# Replacements in a nanobody designed against a rubredoxin-like protein

The target was a rubredoxin-like domain-containing protein from Alphaproteobacteria.

Target sequence: MAWFLNHYHCGDCGTDWDDEWSCMCNDECPECGARHMSPVDSDDLTYLIEGKGGVFSVLYSPENAEHYPKYIKMAEFTSEHAAELYVEVVLRPQAA

Starting nanobody, numbered sequentially along its chain: EVQLLESGGGEVQPGGSLRLSCAASGFTFSHVPMSWYRQAPGKQREWVSHINRKGNAYYAESVKGRFTISRDNAKNTLYLQMSSLRAEDTAVYYCAREDYYSYVRDAVWGQGTLVTVKP

Modelled complex:
């Protein structure tokens, strides 16, 4: 089970918000209280890229479930694009 | 402009308590998750605690049962209540607004507040 960043849009009042969950869960609009709002989009955070000082680290959450992910470093790159390619071309296909 | 200002750090004896605050501005605080990180001298910055928009709280194993994260959306303020402090908790503590484009983390950081636990 993956950790998600969920993106929401309220059709009633137009508010946008994000939240993190262990599912692509419904949420409640923070402005008008509209309930049962489904995510309009979600990002799977099993892998995460973090840049610091020109180094882009690929991070992996080895445990799924009810917990906030605890990331371990898999690899480092000097380009964000190279890190993204590693995730999308090498890592995610193997996990499927 | 997004700004985060930590405060409440200081010197404390082992077993003591401190409450850190993070004043946020320049974004809709109630719409986003927030985190605390810390960095001890000579070490990498490490995650301490996370709170999502709805108030669900998560903690690193090293601080579970001793630290409590909370948020006050009316005051645009994030808190970290620290108790049973130990020498290994000595660090600069940063609040962060977690931000992403896709799965690339682009968090905004505060300037930090120093916590020193000394015998």
């Amino acid at each position: 089970m993956a950790w998600f960043l969920n993106h929401y849009h309220c059709g009633d009042c137009g508010t946008d918000w994000d939240d993190e969950w262990s599912c692509m869960c419904n949420d409640e609009c923070p402005e008008c209280g509209a309930r049962h709002m489904s995510p309009v989009d979600s990002d799977d955070l099993t892998y995460l890229i973090e840049g610091k000082g020109g180094v882009f680290s690929v991070l992996y959450s080895p445990e799924n479930a009810e917990h906030y992910p605890k990331y371990i470093k898999m690899a480092e790159f000097t380009s964000e694009h190279a890190a993204e390619l590693y995730v999308e071309v090498v890592l995610r296909p193997q996990a499927a | 402009e997004v700004q985060l200002l930590e405060s409440g750090g200081g010197e404390v004896q082992p077993g003591g308590s401190l409450r850190l605050s993070c004043a946020a501005s320049g974004f809709t605080f109630s719409h986003v998750p927030m985190s605390w990180y810390r960095q001890a001298p000579g070490k990498q910055r490490e995650w301490v605690s996370h709170i999502n928009r709805k108030g669900n709280a998560y903690y690193a194993e090293s601080v579970k049962g001793r630290f409590t994260i909370s948020r006050d959306n009316a005051k645009n303020t994030l808190y970290l209540q620290m108790s049973s402090l130990r020498a290994e908790d000595t660090a600069v503590y940063y609040c962060a607004r977690e931000d992403y484009y896709s799965y690339v983390r682009d968090a905004v950081w505060g300037q930090g507040t120093l916590v020193t636990v000394k015998p």

All structures and binding outcomes described here were computational predictions, not measurements.

## K54R + E98K

Binder K54, in CDR2, lay against target W21 and formed salt bridges with target D27 and E28, while binder E98, in CDR3, only grazed target E20 and Y68. Predicted affinity decreased relative to the starting design, which remained the incumbent. The variant could not be placed reliably on the target, so contacts offered no explanation.

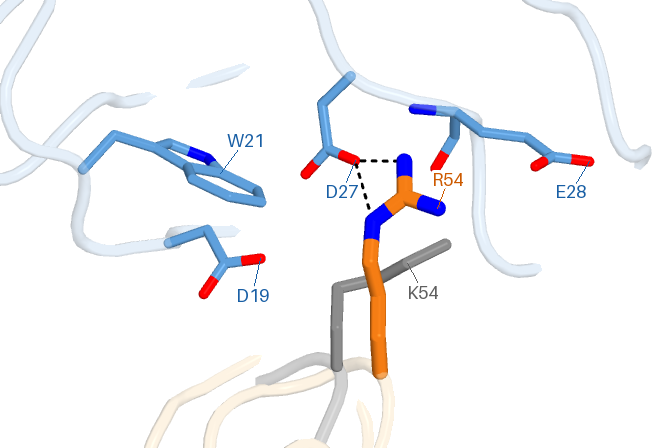
K54R beside target D19, W21, D27 and E28, with the old side chain gray, the new one orange and target residues blue. The close-ups each come from a single predicted structure, whose polar contacts are dashed; only those that persist from model to model count as bonds in the text.

## H31Y + S102Y + V104S

In CDR1, binder H31 touched target W17 and P30 and hydrogen-bonded to target D16, D18 and E31. In CDR3, S102 skimmed target D43 and L45, and V104 rested on target I49 and E80. The replacements were predicted to impair binding. No dependable pose emerged, and their effects could not be separated.

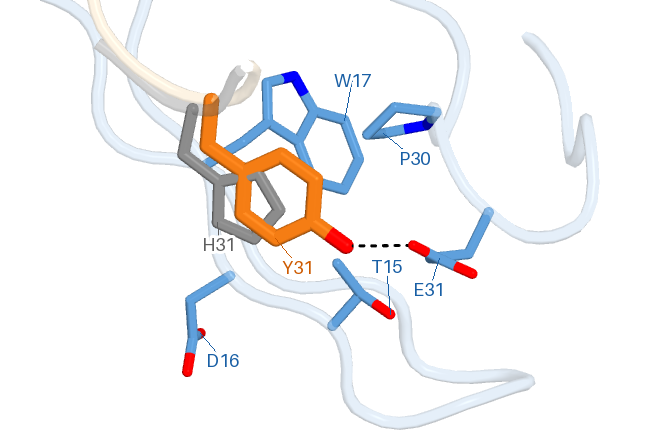
H31Y among target D16, W17, P30 and E31.

## P33N + Y100N + S102M

Binder P33, in CDR1, touched target E20, and S102 made only glancing contact. Binder Y100 covered target L5, L45 and L48 and hydrogen-bonded to E20. This variant was inferior by the score, and its placement was uncertain. A small, polar asparagine may have suited the leucine patch poorly, although that replacement was not tested alone.

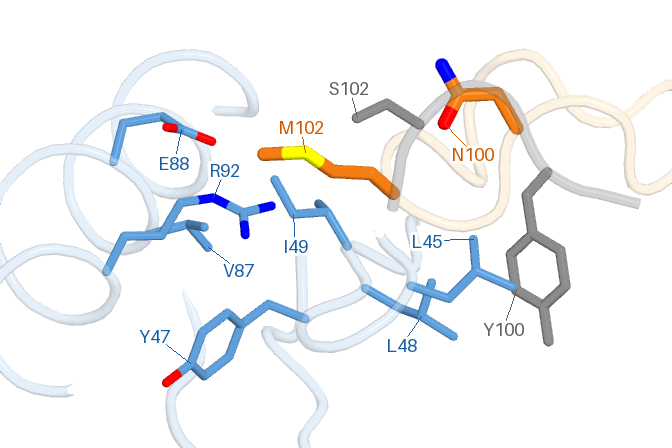
Y100N + S102M near target L45, Y47, L48 and I49.

## N56W + R105I

Binder N56, in CDR2, leaned on target W21. Binder R105, in CDR3, touched target L48, formed a salt bridge with target E50 and paired its backbone with that of target I49. Replacing both decreased predicted affinity. The modelled complex was unreliable, but isoleucine cannot form a salt bridge, which may have contributed.

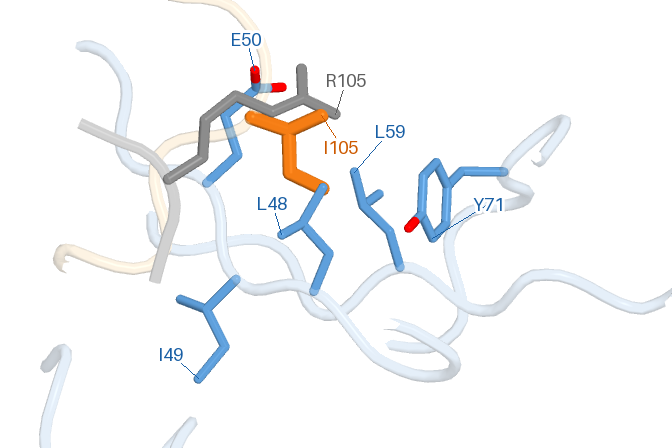
R105I, overlaid on the incumbent's pose, near target L48, I49 and E50.

## S102K + V104Y

Binder S102 had little contact with target D43 and L45, whereas binder V104 met target I49 and E80. Predicted affinity increased greatly, and this variant became the incumbent.

Binder K102 formed a salt bridge with target E84. Binder Y104 kept the valine's partners, reached target E84 and hydrogen-bonded to both glutamates. Elsewhere, CDR1 gained packing contacts, while binder R105 lost its backbone bond to target I49. A positive charge and a hydroxyl donor plausibly complemented the acidic target helix, although their shares of the gain were unknown.

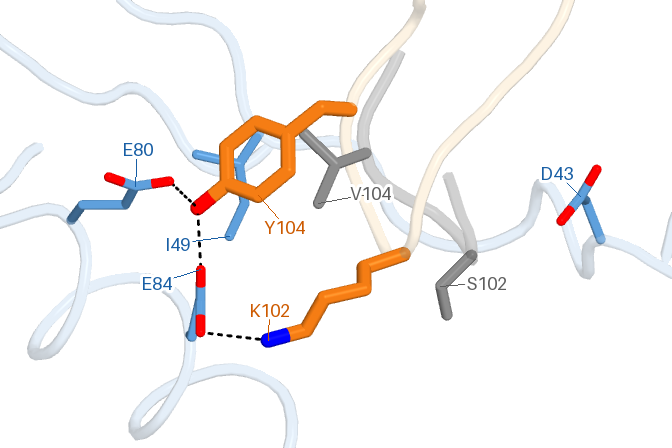
S102K + V104Y with target D43, I49, E80 and E84.

## H31Y + Y104S

Binder H31 retained its hydrogen bonds to target D16, D18 and E31, and binder Y104 spanned target I49, E80 and E84. The pair was predicted to impair binding. Y31 added contact with target T15 but lost the bond to the D16 backbone, while S104 kept only a hydrogen bond to target E80. Either the missing bond or the reduced packing could have been responsible.

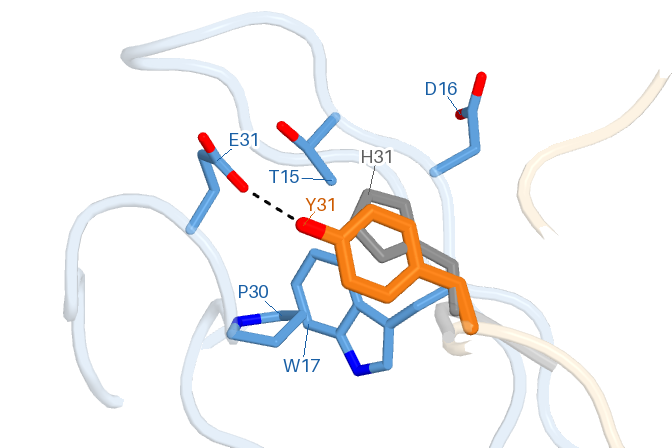
H31Y beside target T15, D16, W17, P30 and E31.

## R97Q + Y103F + Y104I

In CDR3, R97 had no lasting target contact, Y103 nestled among target Y47, L48, I49, V87 and E88, and Y104 hydrogen-bonded to target E80 and E84. By the score, the variant was inferior. F103 reached target R92 but no longer touched Y47 or L48, I104 kept the packing without the hydrogen bonds, and Q97 remained unengaged. Removing both hydroxyls may have weakened the match to this glutamate-rich surface.

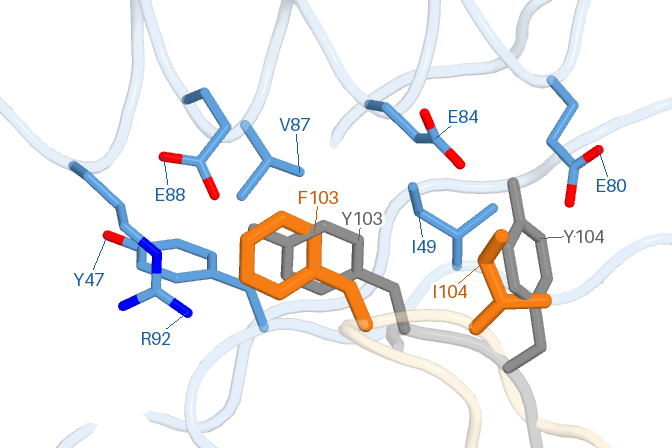
Y103F + Y104I near target I49, E80, E84, E88 and R92.

## H31L + R105F

Binder H31 hydrogen-bonded to target D16, D18 and E31, and binder R105 paired with target E50. A large decrease in predicted affinity followed. No trustworthy pose was obtained, but neither nonpolar side chain could have supplied the original polar interactions, a plausible cause.

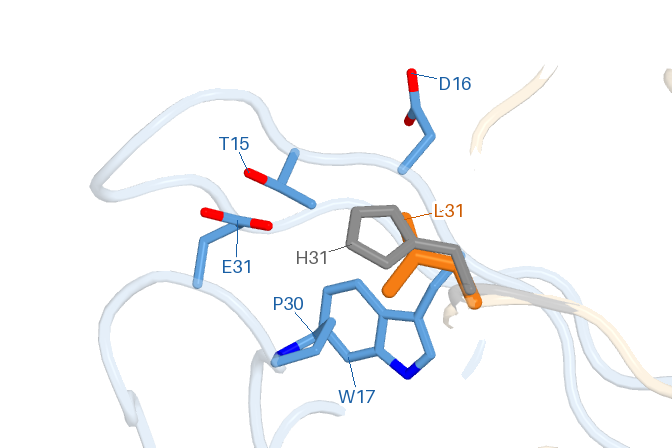
H31L, superimposed on the incumbent's pose, near target D16, W17 and E31.

## R53K + Y58R + R105S

In CDR2, R53 lay on target W17 and formed salt bridges with target D19 and D27, while Y58 touched target W3 and Y68. Binder R105 paired with target E50. These replacements were predicted to impair binding severely, and the binding geometry was unresolved. Lysine preserved the charge at position 53, but the loss of two guanidinium groups and an aromatic ring may have mattered.

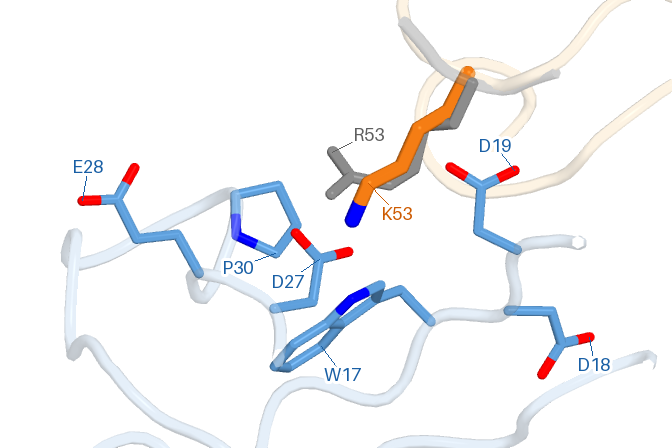
R53K, laid over the incumbent's pose, near target W17, D19 and D27.

## D99T + Y103L + Y104F

Binder D99, in CDR3, sat near the similarly charged target D43. Binder Y103 touched target Y47, L48, I49, V87 and E88, and Y104 hydrogen-bonded to target E80 and E84. The variant was far inferior by the score.

T99 made no persistent contact, L103 touched target E84 but lost Y47 and L48, and F104 packed without hydrogen bonds. Binder R53 also lost its salt bridge to target D19. These losses apparently outweighed any relief of charge repulsion.

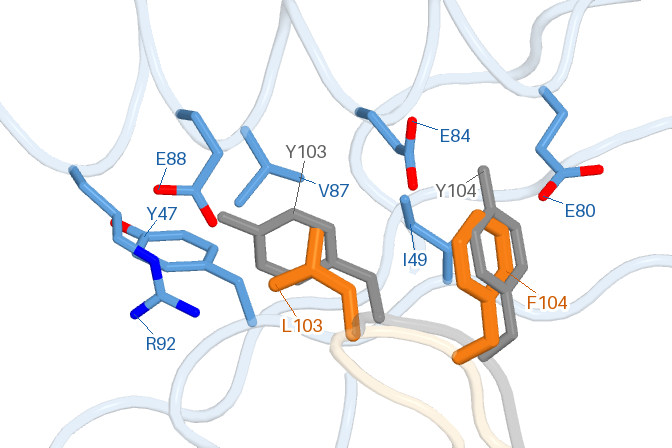
Y103L + Y104F among target Y47, I49, E80, E84 and V87.

## S35G + Y103D

Binder S35, in CDR1, brushed target Y68, while binder Y103 lay between the target strand bearing I49 and the helix bearing V87 and E88. Predicted affinity decreased sharply, with no credible pose. Aspartate would have removed the ring and brought negative charge near target E88, although an effect of the glycine could not be excluded.

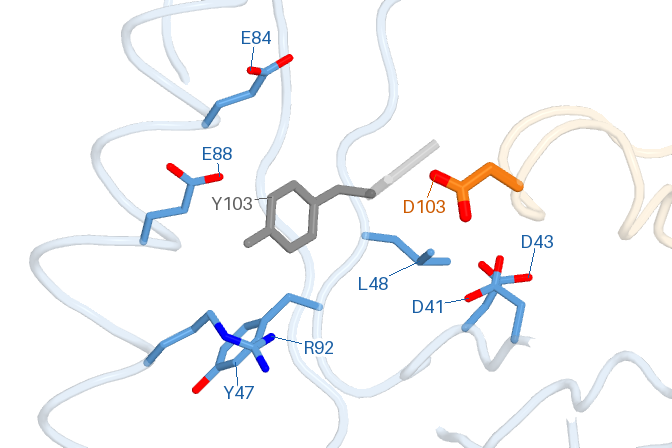
Y103D, overlaid on the incumbent's pose, near target Y47, L48, E84 and E88.

## K54R + D99I + Y104V

Binder K54 touched target W21 and paired with target D27. Binder D99 lay close to target D43, and binder Y104 engaged target I49, E80 and E84. The combination was predicted to improve binding and became the incumbent, carrying K102 forward.

R54 kept the lysine's partners and added a salt bridge to target D19. I99 had no steady partner, and V104, the starting residue again, touched only target I49. Binder K102 now packed against target E84. The added salt bridge and the removal of a repelling charge may together have outweighed the lost tyrosine hydrogen bonds. K54R had also appeared in an inferior variant with E98K, so its own effect remained uncertain.

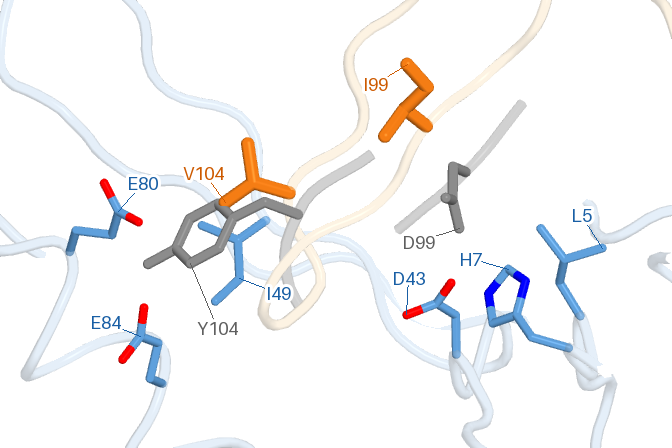
D99I + Y104V with target L5, D43, I49, E80 and E84.

## E98H + R105V

Binder E98 scarcely reached target Y68, while binder R105 touched target L48 and formed a salt bridge with target E50. The result was much inferior by the score. H98 made no sustained contact. V105 packed against L48 and E50 and regained the backbone bond to target I49, but offered no charge. The missing salt bridge may have contributed, as may the loss of another between binder R53 and target D19.

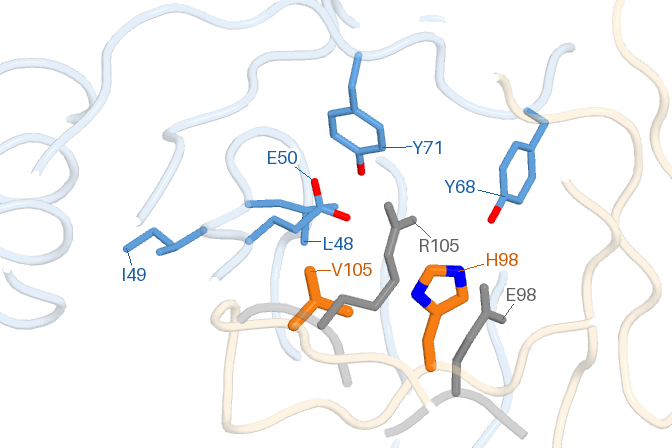
E98H + R105V near target L48, I49, E50 and Y68.

## R53Y + R105V

Binder R53 lay against target W17 and P30 and paired with target D19, while binder R105 paired with target E50. Binding was predicted to be strongly impaired. The variant lacked a reliable placement, but removing two positive charges that faced carboxylates was a likely reason.

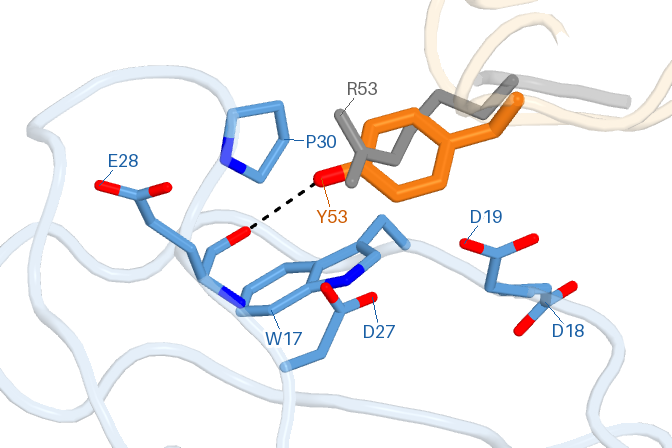
R53Y beside target W17, D19, D27 and P30.

## H31W + Y58N

Binder H31 was hydrogen-bonded in its site beside target W17 and E31, and binder Y58 rested on target H67 and Y68. Predicted affinity decreased markedly, and the pose was too uncertain to interpret. Tryptophan may have been too bulky for the first site, or asparagine too small for the second.

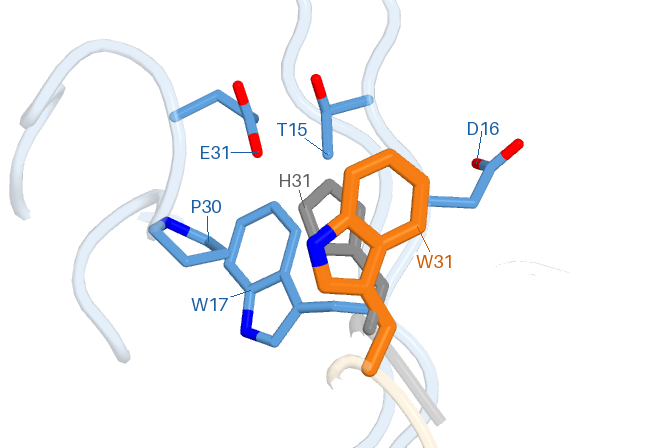
H31W among target D16, W17, P30 and E31.

## Y58R + E98M + Y103L

Binder Y58 contacted target H67 and Y68, and binder E98 grazed the latter. Binder Y103 bridged the target strand and helix, hydrogen-bonding to target E88. The variant scored far below the incumbent.

R58 instead touched target W3 and hydrogen-bonded to target S22, while M98 skimmed target E20. L103 lost target Y47, L48 and the E88 hydrogen bond, and binder H31 lost its bonds to target D16 and D18. The new contacts probably failed to compensate for these losses.

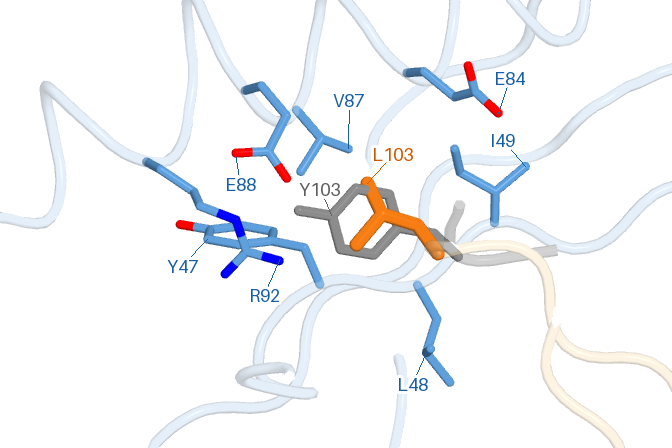
Y103L with target Y47, L48, I49, V87 and E88.

## R54T + Y58Q + K102R

Binder R54 touched target W21 and paired with target D19 and D27. Binder Y58 met target H67 and Y68, and binder K102 lay against target E84. The replacements were predicted to impair binding substantially, leaving no dependable pose. Lost charge pairing or aromatic packing may have contributed, and the conservative K102R could not be judged separately.

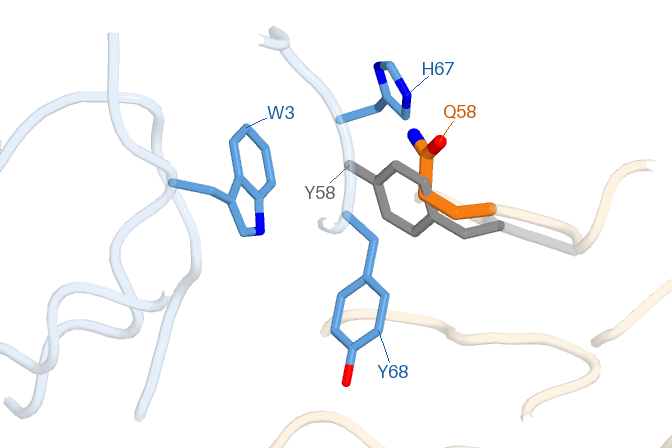
Y58Q near target W3, H67 and Y68.

## P33Y + H50K

Binder P33 touched target L5, and binder H50, in CDR2, packed against and hydrogen-bonded to target E20 and Y68. Predicted affinity decreased greatly. Y33 still touched L5, and K50 formed a salt bridge with E20, but binder positions 50 and 58 both lost contact with Y68. The added charge pair seemingly could not make up for releasing that ring.

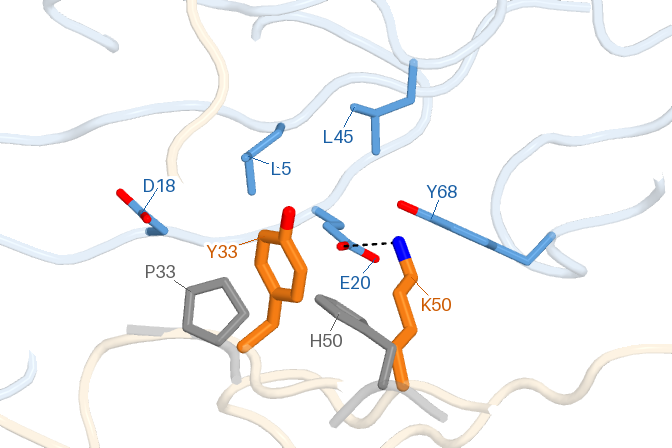
P33Y + H50K beside target L5, E20 and Y68.

## The design carrying K54R + D99I + S102K

The last incumbent was the best design and was far superior to the start by the score, although its interface was predicted with only moderate confidence.

Final sequence: EVQLLESGGGEVQPGGSLRLSCAASGFTFSHVPMSWYRQAPGKQREWVSHINRRGNAYYAESVKGRFTISRDNAKNTLYLQMSSLRAEDTAVYYCAREIYYKYVRDAVWGQGTLVTVKP

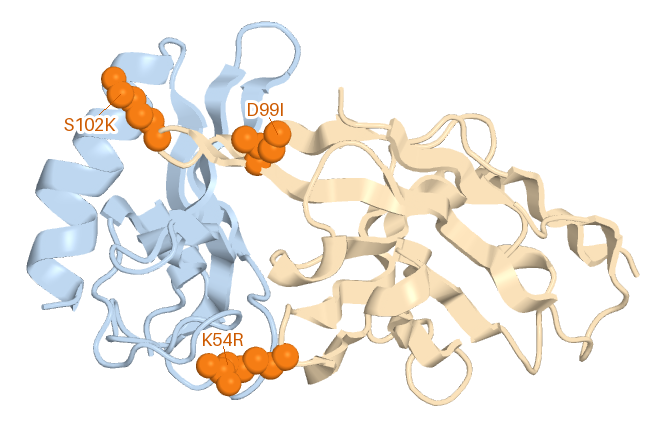
The final complex, with the target pale blue, the binder pale orange and side chains differing from the start as orange spheres.

Because every variant combined replacements, preferences at single positions were inferences. The predictions favored positive binder side chains facing the target's acids: R53 and R54 near target D19 and D27, K102 near target E84, and R105 near target E50. They also favored binder tyrosines at 58 against target Y68, at 100 over the leucine patch, and at 103 between strand and helix. Histidines at binder positions 31 and 50 combined packing with hydrogen bonds. At binder position 104, valine and tyrosine each covered target I49 in a superior variant, and the best design had an uncharged residue at 99, where aspartate had faced target D43.

The predictions disfavored combinations that replaced binder H31, R53, Y58, Y103 or R105. Added positive charge was not sufficient, since variants containing E98K, Y58R or H50K were inferior. Charge appeared most useful where it met a target carboxylate and left the aromatic contacts intact.